Designing a minibinder against a putative acetyltransferase from Desulfovibrionaceae

Target sequence: MDERASPPPEARDAAMGGGEGKPWMVRQADMGEAGDIAALIVLAFGDVARRFDLNAGNCPTHPSLMTRERIERGMELGTTMLLAFDGGTLCGCVGLRRPVEGVSILERLAVAPACRRLGLGRLLVGRACSLAGQVGAEQVEIGIIAKQHELRQWYETLGFRAVRAARFESLPFEVCYLRKAVGAEALG

Starting binder: MSDERFERVLRKLREFAKKNPGDEIDDETLEELRALSPEQKRRLREIAKKKGWLKNPNAAFILAALLR

Predicted complex (target, then binder):
């Protein structure tokens, strides 16, 4: 997964100046897009599932086993899915839960393999953090497999800091949680 | 207006909050949560806070969404 930075979406929307990159169209998902979102997430998390030997038997909730119904349920409960398109093709997504006690969970960041190494992951995380601040969150939190050291380092370049680690009976791996401040204090 | 439903929901949420913080809560429990009266929802919120169930981010998210 390549999350190198690209120009902000606002700059691309205002000016079609770049010669090499295509502007991403980023918007919130409609409920009817849940199936396409699930398929994207399954595709994007396949490599992680193989690398860590994750399957229905040892980690039935892993994103590589995502379903339309789980995406629909999340949106009904207050998860916003942001989608990124290249010319009508869905290339990436990220989910942001409604804040609870000032913290919004960022989850389900997925970039289609064909769209990687174009900075889309960084763009989506930035847009999710901006949205979190707009809806009143003070912090954004994400959980990752602790052994994904490169992914942790990548989130750290985006301003996240590790805040705890935990093991759970239901998961075959340790989880590292990271947080980033957002909202008025982060911007001031 | 049976306390049996409320007690069943409490038991299921306790187990969800303790064992499987990353697991999806089952449909029956979601339906039972939605069916609680406003008073029952308020009381469940107070119990969940007192018992520390809201430290599980999935439980906190589900309860915040359904016990409004």
């Amino acid at each position: 997964m390549d999350e190198r930075a690209s120009p902000p979406p606002e700059a691309r929307d205002a000016a079609m100046g770049g010669g090499e990159g295509k502007p991403w169209m980023v918007r919130q998902a409609d409920m009817g897009e849940a199936g396409d979102i699930a398929a994207l997430i399954v595709l994007a998390f396949g490599d992680v599932a193989r690398r860590f030997d994750l399957n229905a038997g040892n980690c039935p909730t892993h994103p590589s086993l995502m379903t339309r119904e789980r995406i629909e349920r999340g949106m009904e409960l207050g998860t916003t899915m942001l989608l990124a398109f290249d010319g009508g093709t869905l290339c990436g997504c990220v989910g942001l839960r409604r804040p609870v006690e000032g913290v919004s969970i960022l989850e389900r960041l997925a970039v289609a393999p064909a769209c990687r190494r174009l900075g889309l992951g960084r763009l989506l995380v930035g847009r999710a953090c901006s949205l979190a601040g707009q809806v009143g969150a003070e912090q954004v939190e994400i959980g990752i497999i602790a052994k994904q050291h490169e992914l942790r380092q990548w989130y750290e370049t985006l301003g996240f800091r590790a805040v705890r680690a935990a093991r759970f009976e239901s998961l075959p791996f340790e989880v590292c949680y990271l947080r980033k401040a957002v909202g008025a204090e982060a911007l001031g | 207006m049976s306390d049996e439903r409320f007690e069943r929901v409490l038991r299921k949420l306790r187990e969800f909050a303790k064992k499987n913080p990353g697991d999806e809560i089952d449909d029956e429990t979601l339906e039972e949560l939605r069916a609680l009266s406003p008073e029952q929802k308020r009381r469940l919120r107070e119990i969940a806070k007192k018992k520390g169930w809201l430290k599980n981010p999935n439980a906190a998210f589900i309860l915040a969404a359904l016990l409004r």

All structures and binding outcomes here are computational predictions, and none comes from an experiment.

The first candidate changes N to P at position 20 and G to D at position 22, both in a binder loop, and P to R at position 57 in helix 4. Predicted affinity is essentially unchanged. P20 settles against target F168 and L171, D22 hydrogen-bonds to the backbone of target M1, and R57 lies along target V103 and I105. However, R57 also nears the target's positive R164 and R179, and binder I25 loses its backbone hydrogen bond to target R73. Gains and costs may cancel, and the starting design remains the incumbent.

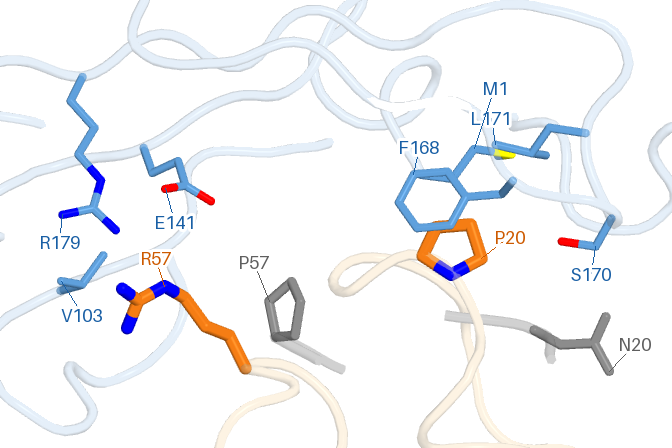
P to R at position 57 and N to P at position 20, with old side chains in gray, new ones in orange, and target residues including V103, F168, L171 and R179 in blue. These views use one predicted model apiece and draw its polar contacts as dashes; the text follows the consensus of the predictions, so the two can differ.

Changing A to P at position 64, in helix 4, ranks worse. The alanine only grazes target V100, and the variant cannot be placed reliably on the target. Proline lacks the amide hydrogen that helical bonding needs, so a distorted helix is a plausible cause. The edit is dropped.

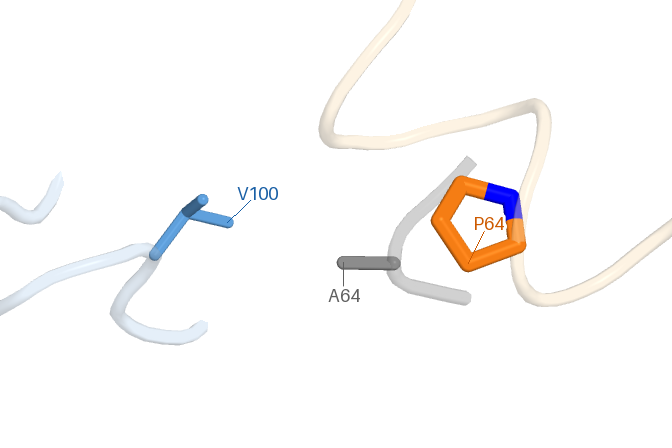
A to P at position 64, beside target V100.

The next candidate combines P to K at loop position 21, T to F at position 29 in helix 2, and N to S at position 58 and F to R at position 61 in helix 4. The modelled interface deteriorates sharply, leaving no dependable binding arrangement. In the incumbent, P21 rests on target F168, N58 hydrogen-bonds to target R97, and T29 has no consistent partner. F61 sits against target L77, G78 and R97, where arginine would put charge beside both a leucine and another arginine. That is a likely cost, though no edit is isolated, and all are discarded.

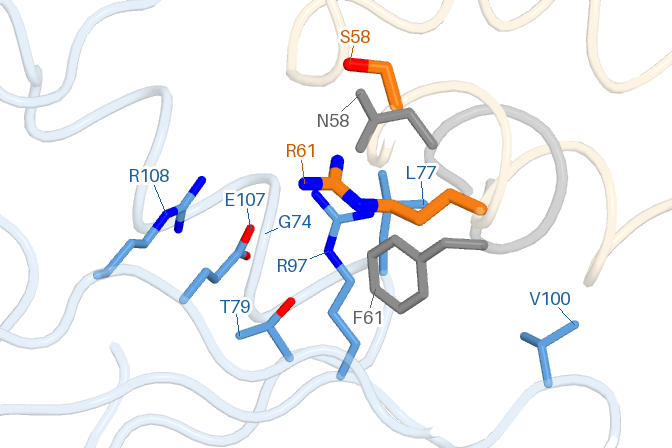
F to R at position 61 and N to S at position 58, with target residues including L77, R97 and R108.

On its own, E to R at loop position 24 has a strongly negative predicted effect. The glutamate forms salt bridges with target R70 and R73, whereas the variant has no trustworthy placement. Reversing the charge presumably turns attraction into repulsion, and E24 stays.

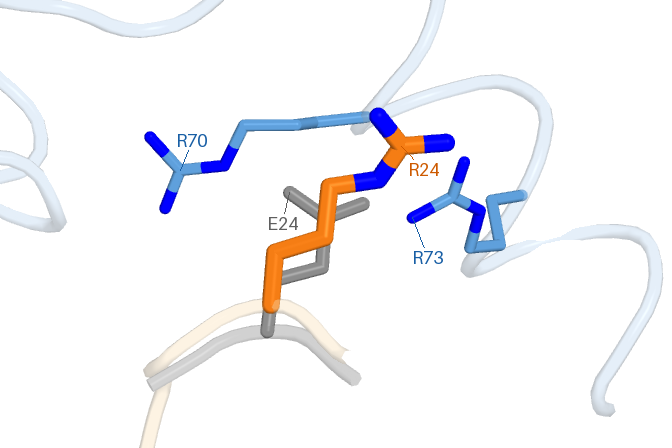
E to R at position 24, overlaid on the earlier design's pose, with target R70 and R73.

Together, I to E at loop position 25, F to Y at position 61 and V in place of R at the terminal position 68 are expected to reduce affinity greatly. The incumbent's I25 backbone bonds to target R73, and its R68 lies near the like charge of target R98. Removing that charge ought to help, but tyrosine adds a hydroxyl near target L77, and glutamate may unsettle the loop. The variant's position is too uncertain to tell which matters, and it is set aside.

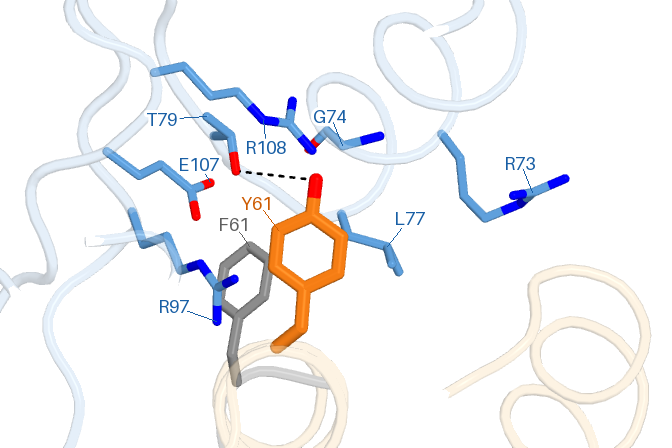
F to Y at position 61, with target residues including G74, L77, T79 and R97.

With P to R at position 57 and L to V at position 66, both in helix 4, predicted affinity increases. Proline only skims target R97 and I105, while arginine approaches target R164 and R179. Valine makes less contact with target L77 than leucine does. These contacts do not explain the gain, but the candidate becomes the incumbent.

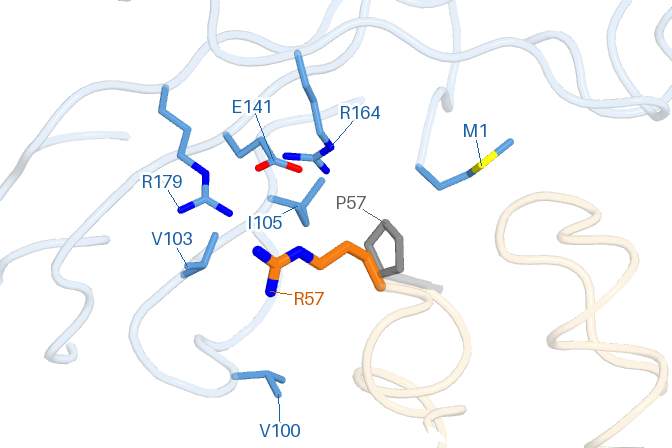
P to R at position 57, with target residues including V103, I105, R164 and R179.

The next candidate changes G to D at position 22, D to A at position 23 and E to D at position 24 in the loop, plus D to E at position 27 in helix 2. The modelled interface improves. D24 and E27 preserve salt bridges to target R73, although the one from position 24 to target R70 goes. Positions 22 and 23 previously lack stable partners; now A23 brushes target T61 and D22 nears the like charge of target E107. The binder's P21 backbone gains a hydrogen bond to target R97, suggesting a better-seated loop. All four edits carry forward.

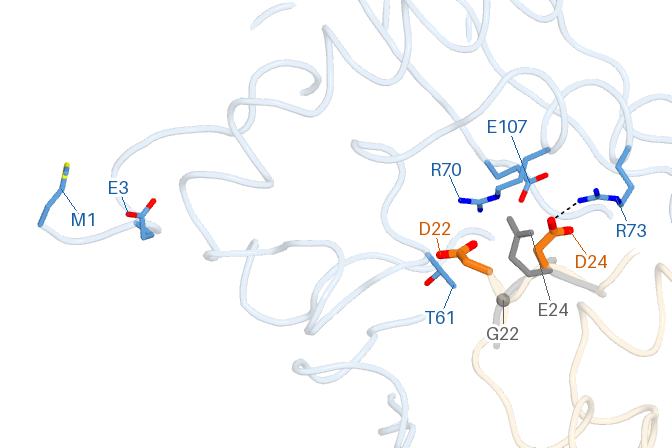
E to D at position 24 and G to D at position 22, with target residues including R70, R73 and E107.

Combining P to H at position 21, E to Q at position 27, F to I at position 61 and A to G at position 65 ranks far worse. No convincing complex emerges. The edits disturb P21's fit against target F168 and Y177, the charge pairing with target R73, and the helix 4 side chains covering target L77. Any of these could contribute, and the incumbent stands.

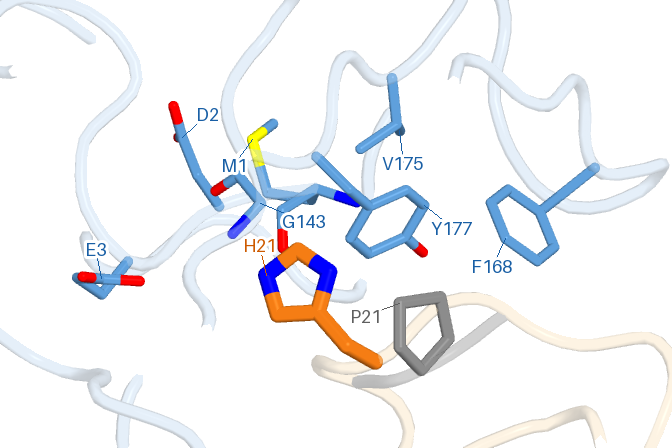
P to H at position 21, with target residues including F168 and Y177.

Within helix 4, A to P at position 60, F to I at position 61 and A to L at position 64 make predicted affinity decrease steeply. The two alanines face target V100, and the variant finds no reliable seat. Proline may bend the helix, leucine may crowd V100, and isoleucine cannot reproduce the flat ring of F61. None is kept.

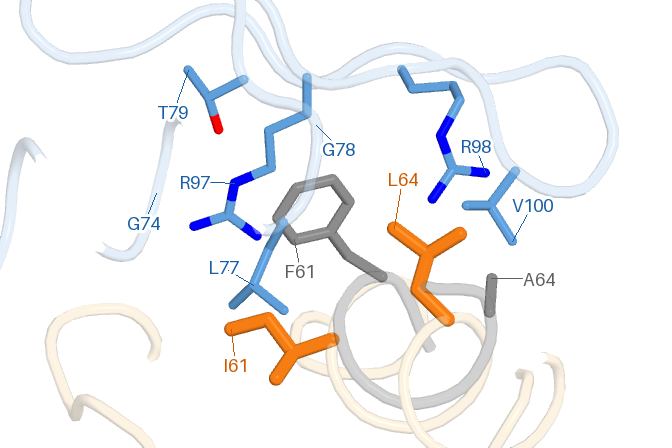
F to I at position 61 and A to L at position 64, overlaid on the earlier design's pose, with target residues including L77, R97 and V100.

Changing Q to E at position 40 in helix 3 and I to V at position 62 in helix 4 has a neutral predicted effect. Position 40 has no lasting target contact, and either residue at 62 just brushes target L77. Elsewhere, binder D22 gains a salt bridge to target R4 while binder D24 loses its bridge to target R73. The incumbent is retained.

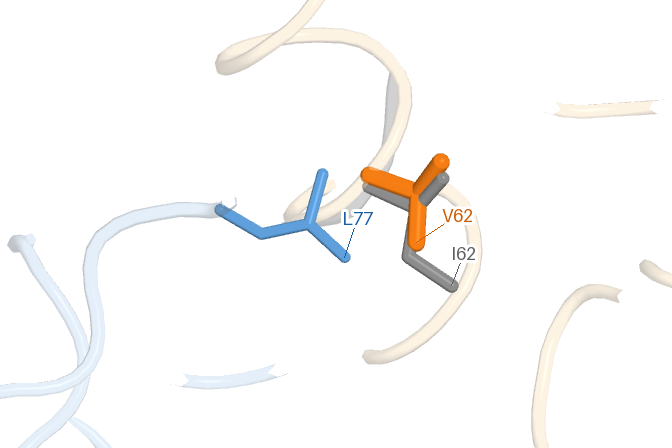
I to V at position 62, beside target L77.

A candidate with D to N at position 24 and N to M at position 58 is expected to reduce affinity. N24 hydrogen-bonds to target R70 but cannot form the salt bridge to target R73. M58 leans on target R97 in place of a hydrogen bond, and the P21 backbone bond to R97 disappears, though other loop contacts form. The lost charge is a reasonable suspect, given the earlier reversal at 24, but methionine may share the blame. Both edits are dropped.

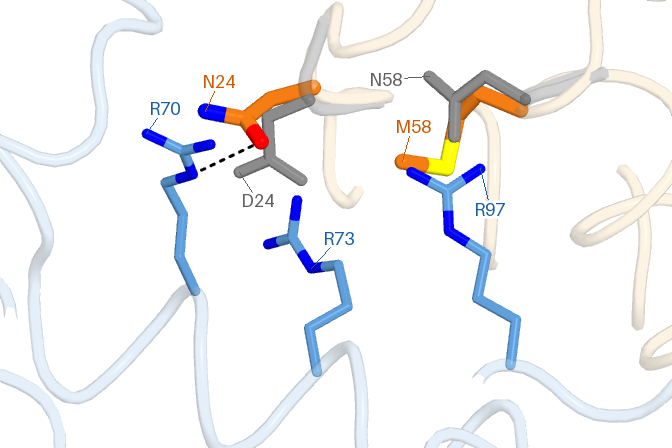
D to N at position 24 and N to M at position 58, with target R70, R73 and R97.

Next come K to Q at loop position 19, N to P at position 20 and I to V at position 62, and the predicted effect is positive. Q19 and V62, like their predecessors, touch the target only lightly. P20 gives up a hydrogen bond to target S170 but keeps the contact with target F168 and L171. The backbones of binder D22 and A23 now bond to target R97, while the D24 bridge to R73 and the N58 bond to R97 are lost. Proline may hold the loop in a favorable shape, though its earlier appearance in another combination brings no net gain. This is the new incumbent.

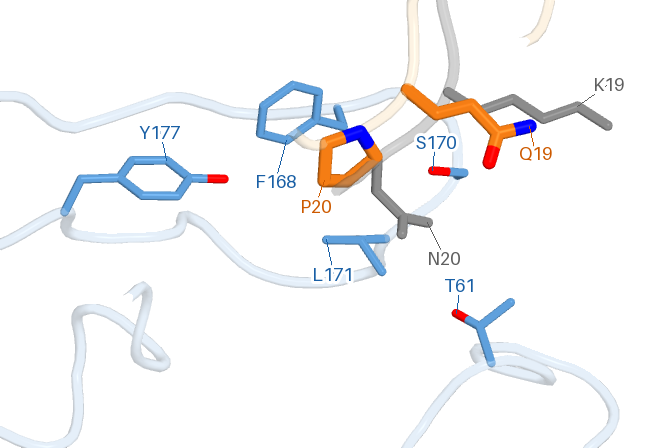
N to P at position 20 and K to Q at position 19, with target residues including F168, S170 and L171.

With A to D at position 23 and R to M at position 57, the modelled interface deteriorates. The backbones at 22 and 23 both release target R97. Methionine removes the like charge near target R179 and still touches target V103, but loses target I105. The weaker loop and reduced packing may outweigh that electrostatic relief, so A23 and R57 stay.

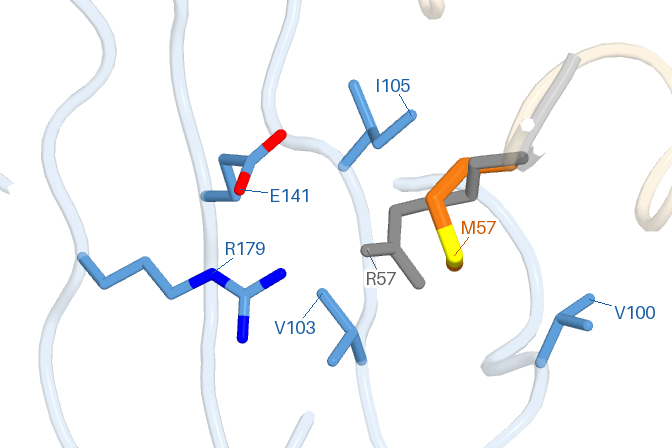
R to M at position 57, with target residues including V103, I105 and R179.

Changing P to F at position 21, A to V at position 23 and L to G at position 30 in helix 2 ranks much worse. F21 meets target G143 instead of F168 and Y177, V23 meets target T61, and the bonds from positions 22 to 24 to target R97 vanish. Glycine also forfeits leucine's contact with target R73. Larger side chains may displace the loop while glycine weakens the helix, and the candidate is discarded.

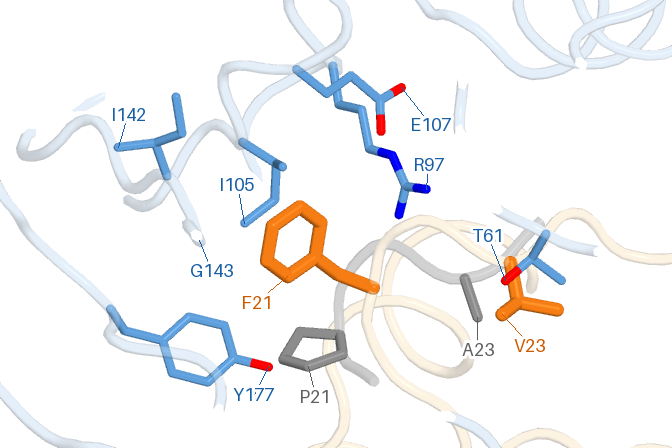
P to F at position 21 and A to V at position 23, with target residues including T61, R97, G143 and Y177.

Predicted affinity decreases markedly with I to F at position 25 and A to W at position 60. F25 keeps the backbone bond to target R73, and W60 presses on target V100, which alanine scarcely reaches. Binder D24 and N58 regain their bonds to R73 and R97, but D22 loses its hold on target R97 and I105. The added bulk may shift the loop, and neither edit is adopted.

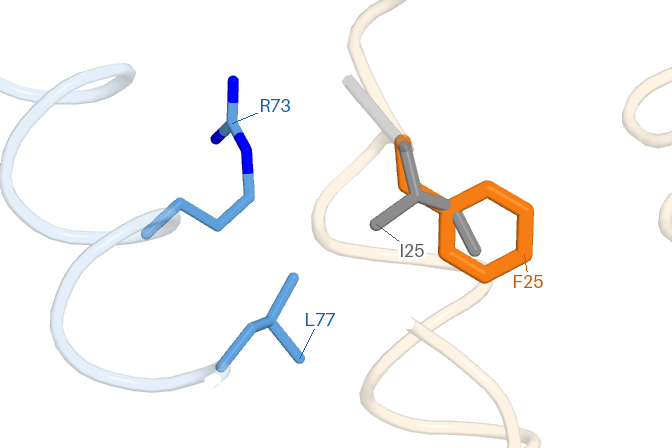
I to F at position 25, with target R73 and L77.

The single edit N to A at position 58 is expected to enhance affinity. In this incumbent the asparagine only skirts target R97, as does alanine, and binder D22 loses contact with target I105. The contacts offer no clear explanation; alanine's preference for helices may steady helix 4. A58 joins the incumbent.

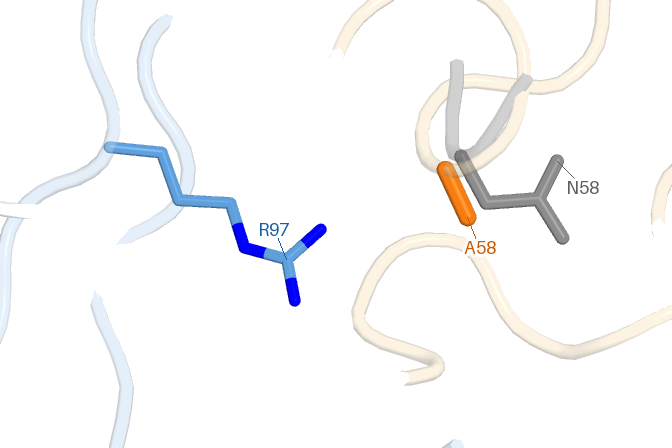
N to A at position 58, beside target R97.

Changing D to E at position 3 and R to K at position 14 in helix 1, with A to V at position 59 in helix 4, leaves the modelled interface about as good as before. None of these positions engages the target consistently, which probably explains the tolerance. Binder D22 touches target I105 again, and the incumbent stays.

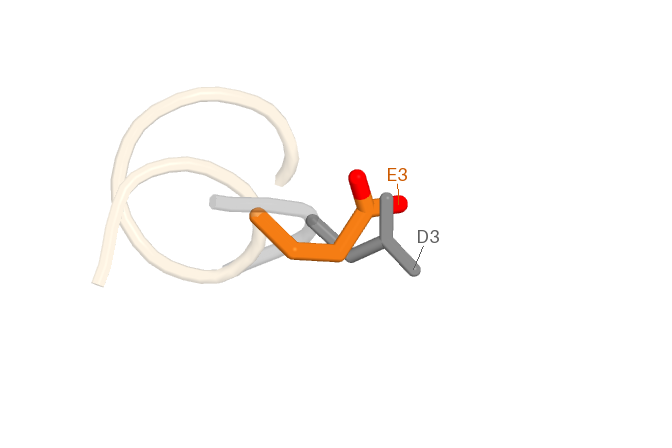
D to E at position 3, with no target residue near enough to be drawn.

The best design is the incumbent completed by N to A at position 58. It also carries Q19, P20, D22, A23, D24, E27, R57, V62 and V66, ranks far better than the start, and has a confidently predicted interface.

Final binder: MSDERFERVLRKLREFAKQPPDADIDEETLEELRALSPEQKRRLREIAKKKGWLKNRAAAFVLAAVLR

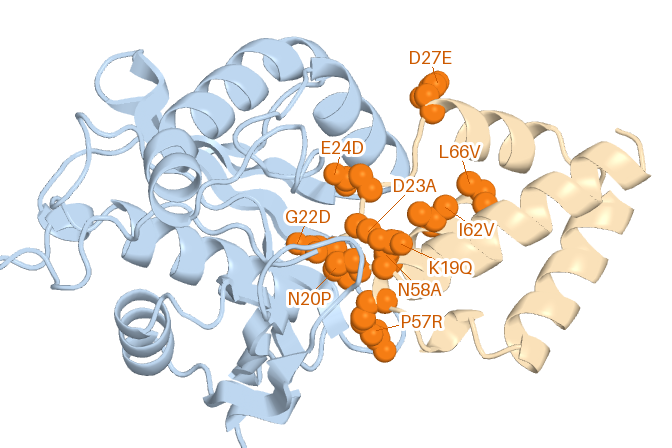
The whole final complex, with the target in pale blue, the binder in pale orange and side chains that differ from the start as orange spheres.

For this target, the predictions favor acidic binder residues facing its arginines. Binder D24 pairs with target R70, R97 and R108, and binder E27 with target R73, while binder R34 complements target E76. They also favor a compact loop, with P20 against target F168 and L171, P21 against target Y177, a small A23, and backbone bonds from positions 22 and 23 to target R97 and from 25 to target R73.

Nonpolar binder side chains L30, F61 and A65 cover target L77, with F61 extending to target G78, R97, R98 and V100. Every candidate replacing F61 ranks far worse, although each carries other edits. On the same helix, the predictions favor alanine at 58 and accept a long R57 across target V103 and I105.

The clearest things to avoid are a positive charge at binder position 24 and proline at 64. Combined edits also argue, less directly, against neutralizing 24, replacing P21, shrinking L30 to glycine, or adding bulk at 23, 25 and 60.